# Fitting a nanobody to a salmonid pyrin domain

A tryptophan sits on one helix of our target, a pyrin domain-containing protein from Salmoninae. Its broad ring lies beside a run of hydrophobic side chains, while a neighboring helix is studded with aspartates and glutamates. Our binder is a 124-residue nanobody.

Target sequence: MIIVVFHCLDVSRSYNAWIGILRRLLATLEELVTDELKMFQWFLNQNVLEGFSSIPSSRLENADRQDTVDKMVETYGPEGAVKISLEILRKMDQNNLAENLIICP

Starting nanobody: QVQLQESGGGLEQAGDSLRLSCAASGLTDSNLFAGWFRQAPGKEREFVAYINIILGKTYYTNSVKGRFTISRDNAKNTVYLQMNSLKPEDTAVYYCARGGGGGDLRTVEGYDYWGQGTQVTVSS

In silico complex, binder last:
């Protein structure tokens, strides 16, 4: 999983590849209804994701979907933002969204 | 090889408007965010605004909210800072910056590339 996502990112680590990844991250969060987005943000605030620091509640206060993408990229970098999103989506039992996020175009 | 060139600075009166431009070339994976910072004489470089170049969301320091607008023209690889309702307190050298994430974008340390700065002076 992580190796496949990382490989796609390595092969396409150009500026244009990052545009595609950020757009896919946003599109993925746009599939979440409001309560699901709050749960996603709750996981970002929790210190339960191995290898990732939490994002403080103050940085996610009133965050919309774009804010959430920006905070993940700011905190973890673009590769980290994808990795943590996959972990959270799996914990939320959103496996279809997780699969769609890792498929190379 | 990333190069950033600010332009548009000058002398203005309080209440006037000014638009700064930051043209970029040589962009790489560090082109996800653009920021504007400013440095008044004898002070540290302070955060003004940043934008996600790709997704477009903007963020501002409190003292400029409602007066300044950061924007981008991705076809020209250019980021702008529209400064309305200028105050003498806005007098500073304004710097543009680019970064790829993985650091706090409200701090100097969050950015990898910097322009040379353009002077903005606001008289009473």
């Amino acid at each position: 999983m992580i190796i496949v996502v990382f490989h796609c990112l390595d092969v396409s680590r150009s500026y244009n590849a990052w545009i595609g990844i950020l757009r896919r991250l946003l599109a993925t969060l746009e599939e979440l209804v409001t309560d699901e987005l709050k749960m996603f943000q709750w996981f970002l605030n929790q210190n339960v994701l191995e290898g990732f620091s939490s994002i403080p509640s103050s940085r996610l206060e009133n965050a919309d979907r774009q804010d959430t993408v920006d905070k993940m990229v700011e905190t973890y970098g673009p590769e980290g933002a994808v990795k943590i999103s996959l972990e959270i989506l799996r914990k939320m039992d959103q496996n279809n969204l997780a699969e769609n996020l890792i498929i190379c175009p | 090889q990333v190069q950033l060139q600010e332009s548009g600075g000058g002398l203005e009166q309080a209440g006037d408007s000014l638009r700064l431009s930051c043209a970029a070339s040589g962009l790489t994976d560090s082109n996800l965010f653009a920021g504007w910072f400013r440095q008044a004489p004898g002070k540290e470089r302070e955060f003004v605004a940043y934008i996600n170049i790709i997704l477009g969301k903007t963020y501002y320091t409190n003292s400029v909210k409602g007066r300044f607008t950061i924007s981008r023209d991705n076809a020209k690889n250019t980021v702008y800072l529209q400064m309305n309702s200028l105050k003498p307190e806005d007098t500073a050298v304004y710097y543009c910056a680019r970064g790829g994430g993985g650091g706090d974008l409200r701090t100097v340390e969050g950015y990898d590339y910097w322009g040379q700065g353009t002077q903005v002076t606001v008289s009473s």

Every structure and outcome here comes from computer prediction, with nothing measured at the bench. Residues are numbered sequentially along each chain, without an antibody numbering scheme. Each step makes replacements in the nanobody and compares the result with the baseline, the best design so far.

## Step 1: T28V + K57H

In CDR1, T28 grazes the target's Y15. In CDR2, K57 forms salt bridges with the target's D64 and D67 and leans on Q66.

The mutant should bind less avidly than the baseline, and the model cannot place it reliably. Histidine is shorter than lysine and mostly uncharged, so it may serve those aspartates poorly, though T28V could contribute.

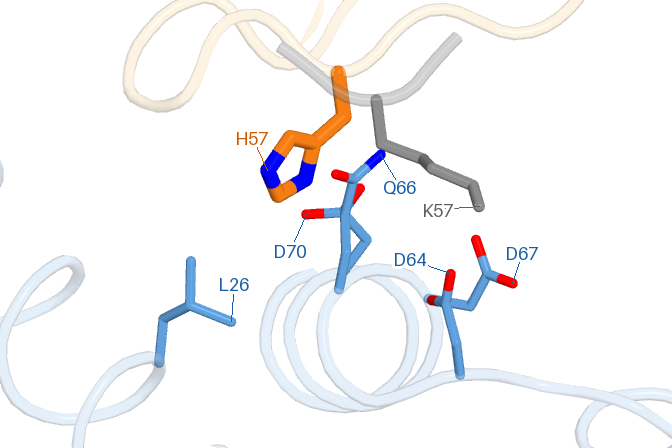
K57H near target D64, Q66 and D67, with the old side chain gray, the new one orange and target residues blue. Each close-up shows one of several predicted models, with close polar atoms joined by dashes; the text counts only contacts that most of the models share.

## Step 2: F33M + R106P

The CDR1 ring of F33 rests against the target's D70 and V73. R106, in CDR3, sits near a like charge, the target's R59.

On predicted binding, the baseline has a large advantage. No trustworthy complex emerges. Any relief from repulsion may be outweighed by losing the flat ring or by proline constraining the loop.

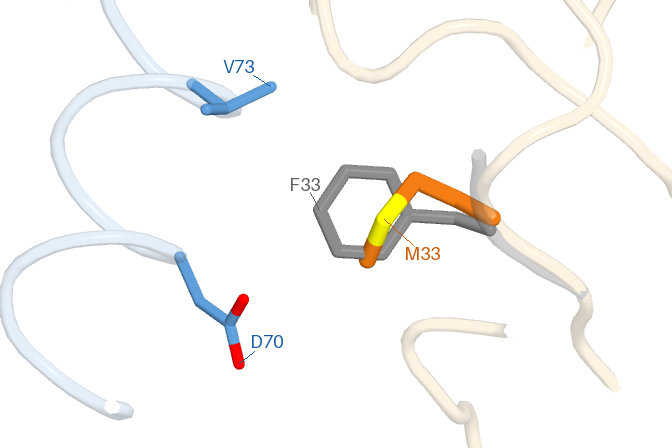
F33M laid onto the baseline pose, beside target D70 and V73.

## Step 3: G56T + Y59I

Both positions are in CDR2. G56 brushes the target's Q66, while Y59 hydrogen-bonds to its D67 and D70.

The complex is predicted to be far less stable, and its geometry is uncertain. Isoleucine cannot make those bonds, but threonine might also strain a turn built around glycine, so the cause stays open.

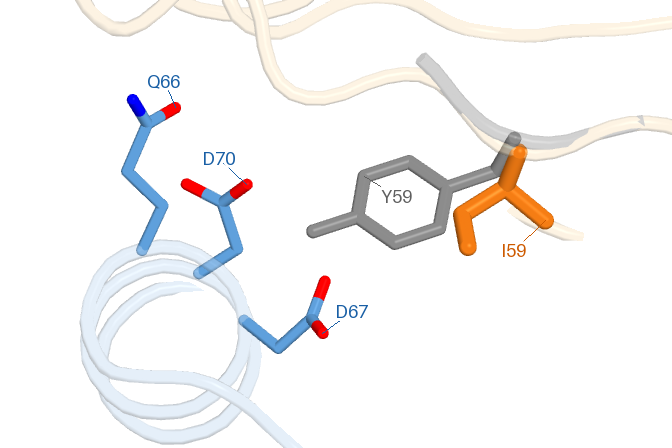
Y59I laid onto the baseline pose, near target Q66, D67 and D70.

## Step 4: Y50E + G103N

Y50, in CDR2, hydrogen-bonds to the target's K71 and E74. G103, in CDR3, meets E74 backbone to backbone.

This binder is expected to bind much more weakly than the baseline, and it finds no dependable position. Glutamate would bring negative charge toward the target's E74, and asparagine could disturb the close backbone approach.

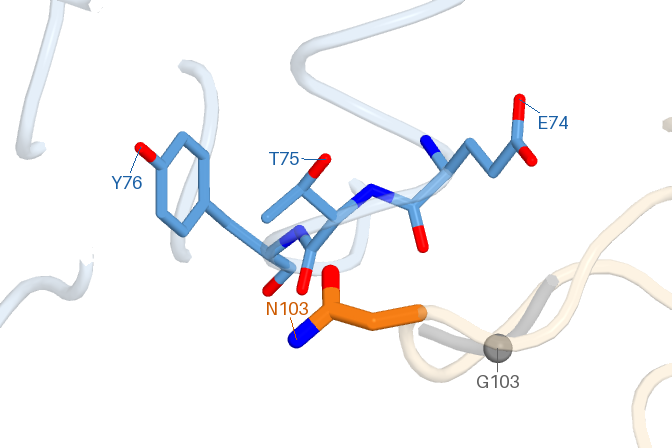
G103N laid onto the baseline pose, near target E74, T75 and Y76.

## Step 5: D29E + Y59K

D29, in CDR1, lightly touches the target's R13 and W18. Y59 bonds to the target's D67 and D70.

Predicted affinity drops sharply, leaving no credible arrangement to inspect. Lysine looks like a natural partner for aspartates, but matching charges is evidently not enough in this pair of replacements.

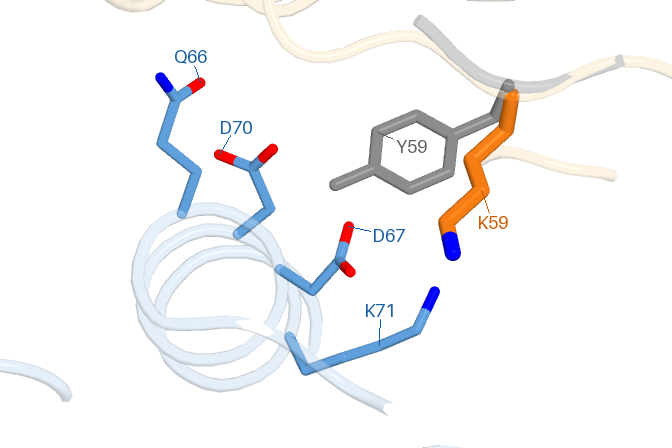
Y59K laid onto the baseline pose, near target D67, D70 and K71.

## Step 6: N52V + Y59S

N52, in CDR2, and Y59 both lie against the target's D70 and hydrogen-bond to it.

The replacements leave the predicted hold much looser, with the docking unresolved. Valine has no polar group and serine has little reach, so the target's D70 may lose both partners at once.

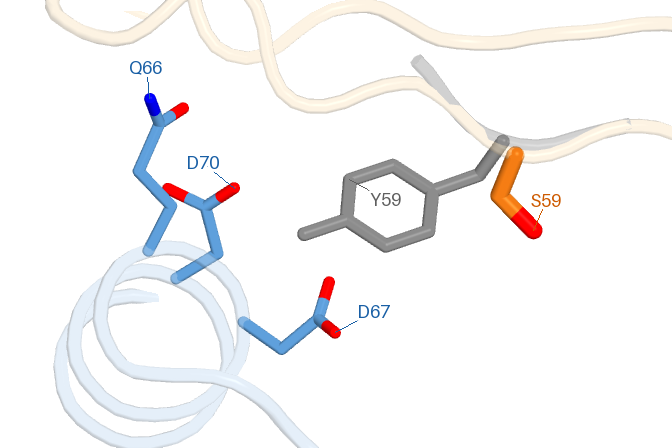
Y59S laid onto the baseline pose, near target Q66, D67 and D70.

## Step 7: N31W + G102K

N31, in CDR1, lies against the target's Y15. G102, in CDR3, makes backbone hydrogen bonds with the target's V73 and E74.

The mutant should bind less avidly than the baseline. Its placement is unreliable, but both replacements add bulk where the chains already meet, so crowding is plausible.

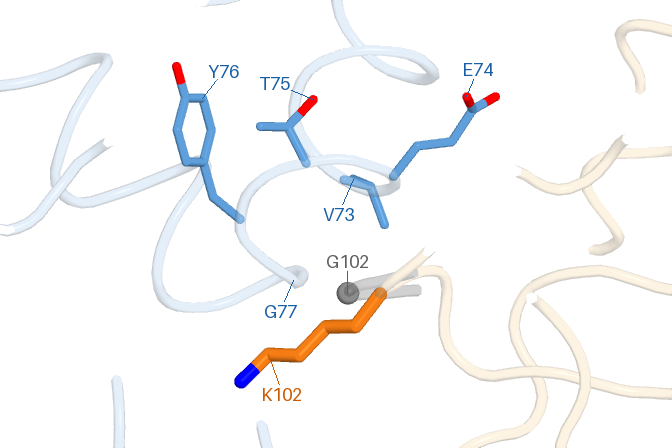
G102K beside the target stretch from V73 to G77.

## Step 8: N31A + Y59F

N31 contacts the target's Y15, and the hydroxyl of Y59 serves the target's D67 and D70.

The predicted advantage goes to the baseline by a wide margin, and the model settles on no clear complex. Phenylalanine keeps the ring and drops the hydroxyl. That might matter here, but N31A prevents a clean test.

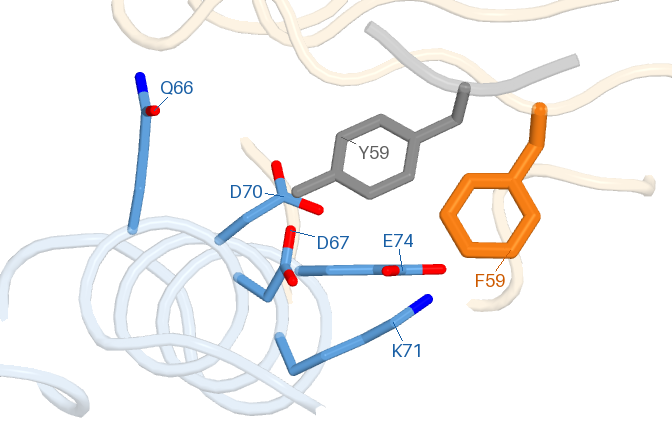
Y59F near target D67, D70 and K71.

## Step 9: D29L + G101D

D29 skims the target's R13 and W18. G101, in CDR3, skims its V73, E74 and G77.

The computed complex is less stable, with no convincing orientation. The new aspartate could be repelled by the target's E74, while leucine removes a negative charge near its R13.

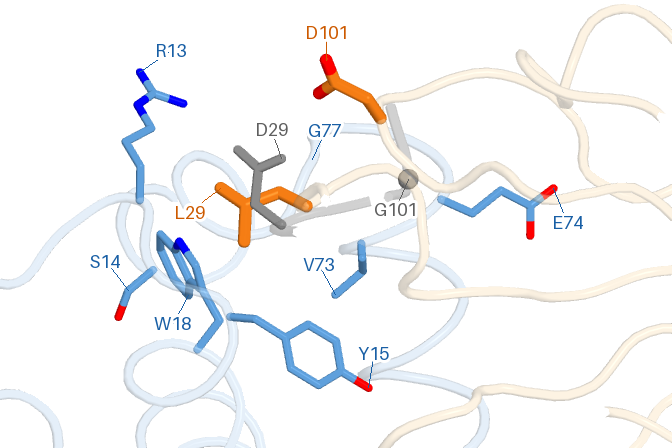
D29L and G101D, with target R13, W18, V73 and E74.

## Step 10: T28M + G103R

T28 makes only glancing contact with the target's Y15, whereas G103 bonds to the backbone of its E74.

This binder is predicted to bind more weakly than the baseline, and where it sits is unclear. Arginine might complement the nearby glutamate, but this position may need glycine's small size and flexibility more.

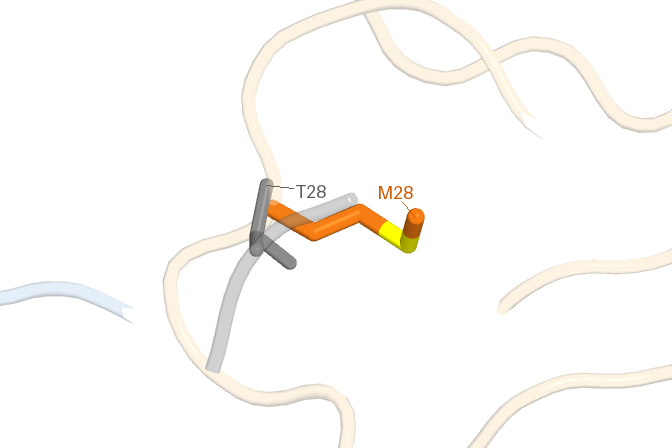
T28M, with no target residue close enough to be drawn.

## Step 11: N31G + D104P

N31 rests on the target's Y15. D104, in CDR3, holds its negative charge close to the target's E74.

Predicted affinity rises greatly, and this design becomes the baseline. G31 now only brushes the target's Y15, and P104 only brushes its E74. Elsewhere, the binder's R106 is no longer close to the target's R59, and Y50 loses its hydrogen bonds to the target's K71 and E74.

Less repulsion is a likely explanation, and proline may also steady CDR3. The glycine's share cannot be separated out.

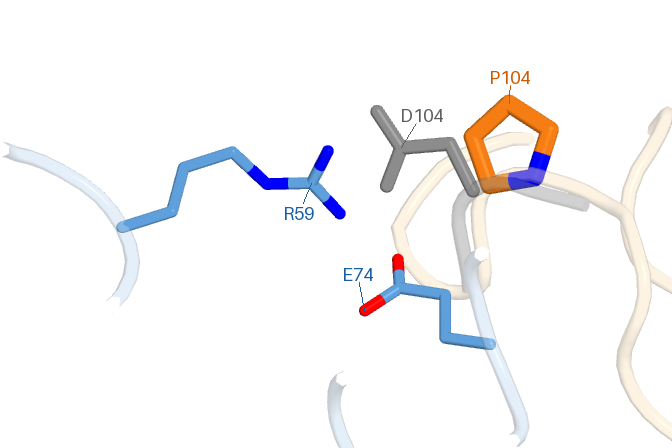
D104P with target R59 and E74.

## Step 12: G100E + G103R

G100, in CDR3, just reaches the target's V73 and P78. G103 still bonds to the backbone of its E74.

The modelled hold is much looser than the new baseline's. E100 gains a salt bridge to the target's R13 and contact with W18, but R103 has no lasting contact, and the binder's L55 slips off the target's R23 and L26. The lost backbone bond may outweigh the new salt bridge, consistent with the earlier variants at position 103.

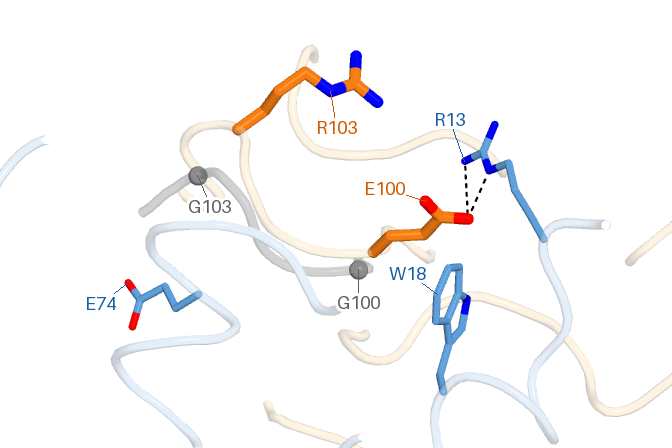
G100E and G103R, with target R13, W18 and E74.

## Step 13: D29G + F33I

In this baseline, D29 lies against the target's W18, and F33 covers its D70 and V73.

The mutant should bind far less avidly, and it cannot be positioned with confidence. As in step 2, an aliphatic side chain may be a poor substitute for the ring, although D29G also removes a contact.

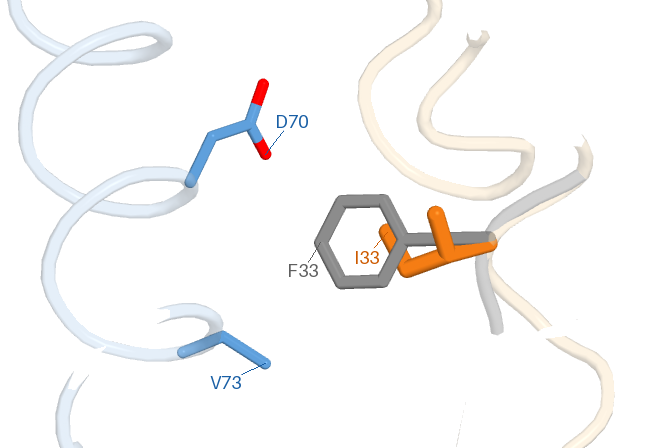
F33I laid onto the baseline pose, beside target D70 and V73.

## Step 14: I54V + Y59N

I54, in CDR2, nestles against the target's Y15, I19 and L22. Y59 bonds to its D67 and D70.

On predicted binding, this is roughly a tie, so the baseline stays. V54 touches the target's I19, L22 and R23, and the binder's L32 picks up W18. N59 makes no persistent contact. The tyrosine's bonds are therefore dispensable in this setting, perhaps offset by the shifted hydrophobic contacts, which cautions against blaming earlier losses on position 59 alone.

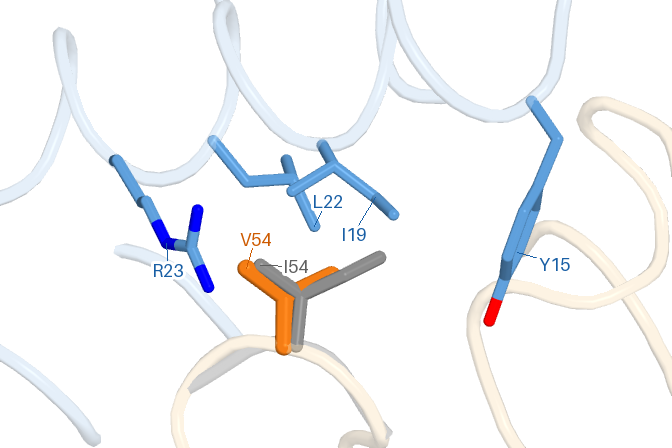
I54V among target Y15, I19, L22 and R23.

## Step 15: L27M + P104H

L27, in CDR1, leans on the target's Y15, while P104 grazes its E74.

The complex is predicted to be much less stable. M27 loses steady contact, and H104 only skims the target's R59 and E74. The binder's L32 trades the target's Y15 for W18, and L55 trades R23 and L26 for Q66. The interface seems to shift, possibly because CDR3 loses proline's rigidity or CDR1 loses a support.

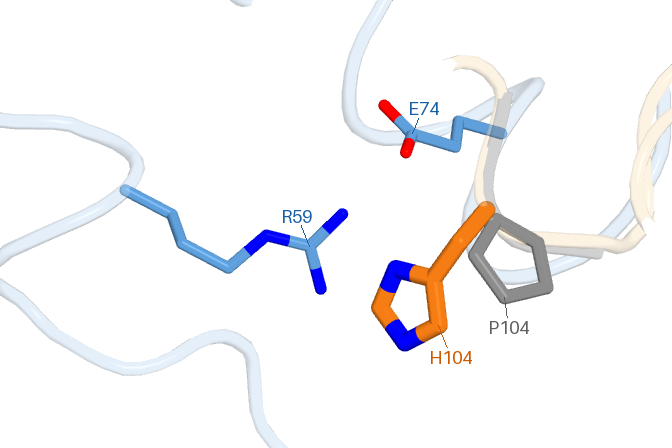
P104H with target R59 and E74.

## Step 16: Y59H + P104R

Y59 bridges the target's D67 and D70, and P104 sits at the edge of its E74.

This binder is expected to bind far more weakly than the baseline. H59 keeps only the bond to the target's D70, and R104 finds no stable partner. Despite some gains elsewhere, the binder's N52, I54 and L55 all lose packing contacts. Proline's shape may matter more than an opposite charge near the target's E74, though neither replacement is tested alone.

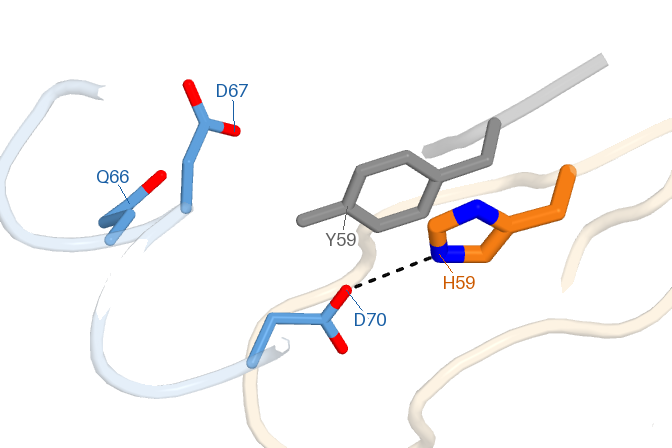
Y59H near target Q66, D67 and D70.

## Step 17: I54V + L55V

I54 contacts the target's Y15, I19 and L22. Its CDR2 neighbor L55 reaches between two target helices, touching L22, R23, L26 and V69.

Predicted affinity decreases. V54 retains the target's I19 and L22, but V55 touches only V69 and D70. The binder's Y59 and L105 also lose hydrogen bonds, to the target's D67 and E74 respectively. Since I54V was tolerated in step 14, with a different partner, the likelier cause is that V55 is too short to span the groove.

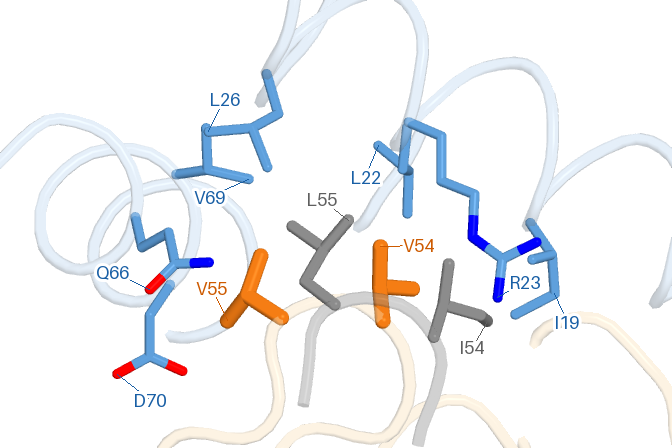
L55V and I54V, with target I19, L22, L26, V69 and D70.

## Step 18: T28N + L32I

T28 brushes the target's Y15. L32, also in CDR1, sits against its Y15, L22 and P78.

The predicted hold is tighter, and both replacements join the baseline. N28 grazes the target's S14. I32 keeps L22 and P78 while exchanging Y15 for W18, and the binder's I54 also reaches W18. A snugger fit around the tryptophan may explain the gain, though T28N could share the credit.

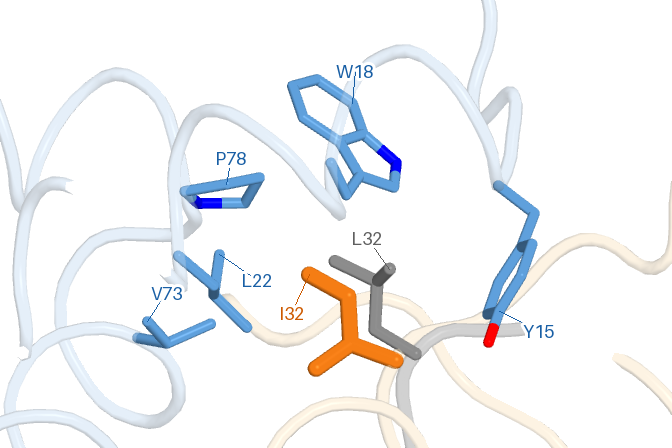
L32I among target Y15, W18, L22 and P78.

## Step 19: S30D + G100R

S30, in CDR1, has no consistent target contact. G100 lightly touches the target's V73 and P78.

The mutant should bind more avidly than the baseline, and it is kept. R100 lies along the target's P78 and forms a salt bridge with E79, while D30 brushes N16 and W18. The binder's G31 gains a backbone hydrogen bond to the target's N16, and I54 leaves Y15. Arginine's long stem and charged tip seem suited to a proline followed by a glutamate, but the CDR1 change may help too.

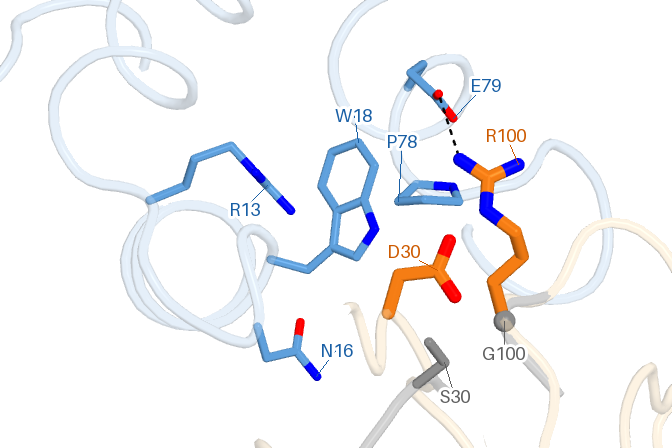
G100R and S30D, with target N16, W18, P78 and E79.

## The resulting design

The best design carries T28N + S30D + N31G + L32I + G100R + D104P. It is predicted to bind far more strongly than the starting nanobody, with a confidently modelled interface.

Final nanobody: QVQLQESGGGLEQAGDSLRLSCAASGLNDDGIFAGWFRQAPGKEREFVAYINIILGKTYYTNSVKGRFTISRDNAKNTVYLQMNSLKPEDTAVYYCARGRGGGPLRTVEGYDYWGQGTQVTVSS

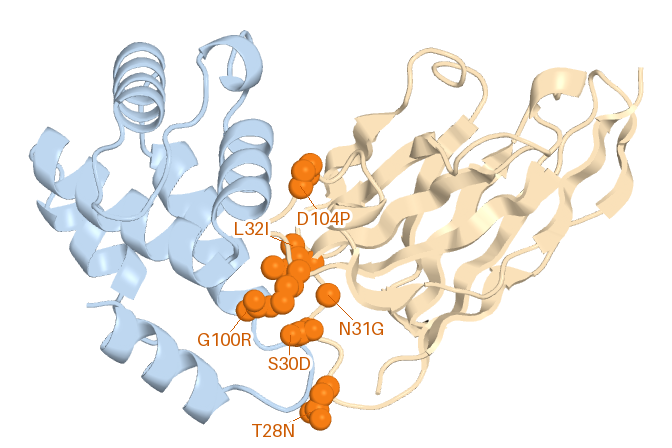
The final complex, with the target pale blue, the binder pale orange and side chains that differ from the start as orange spheres.

## What this target wants

Because replacements came in pairs, these preferences are inferences. The predictions favor aliphatic side chains on the target's hydrophobic patch: binder I32 and I54 around W18 and L22, and the full length of L55 reaching L26 and V69. They also favor the binder's F33 ring over the target's D70 and V73.

Along the target's acidic D64, D67 and D70, the favored binder offers a positive K57 and hydrogen-bonding N52 and Y59, although the tyrosine can go in at least one context. At the target's P78 and E79, it offers a long, positive side chain, R100.

Around the target's V73 and E74, the predictions favor backbone hydrogen bonds from binder G102, G103 and L105, with proline at 104. They argue against bulk at those glycines, against negative charge close to E74, and against adding a positive residue simply because an acid is nearby.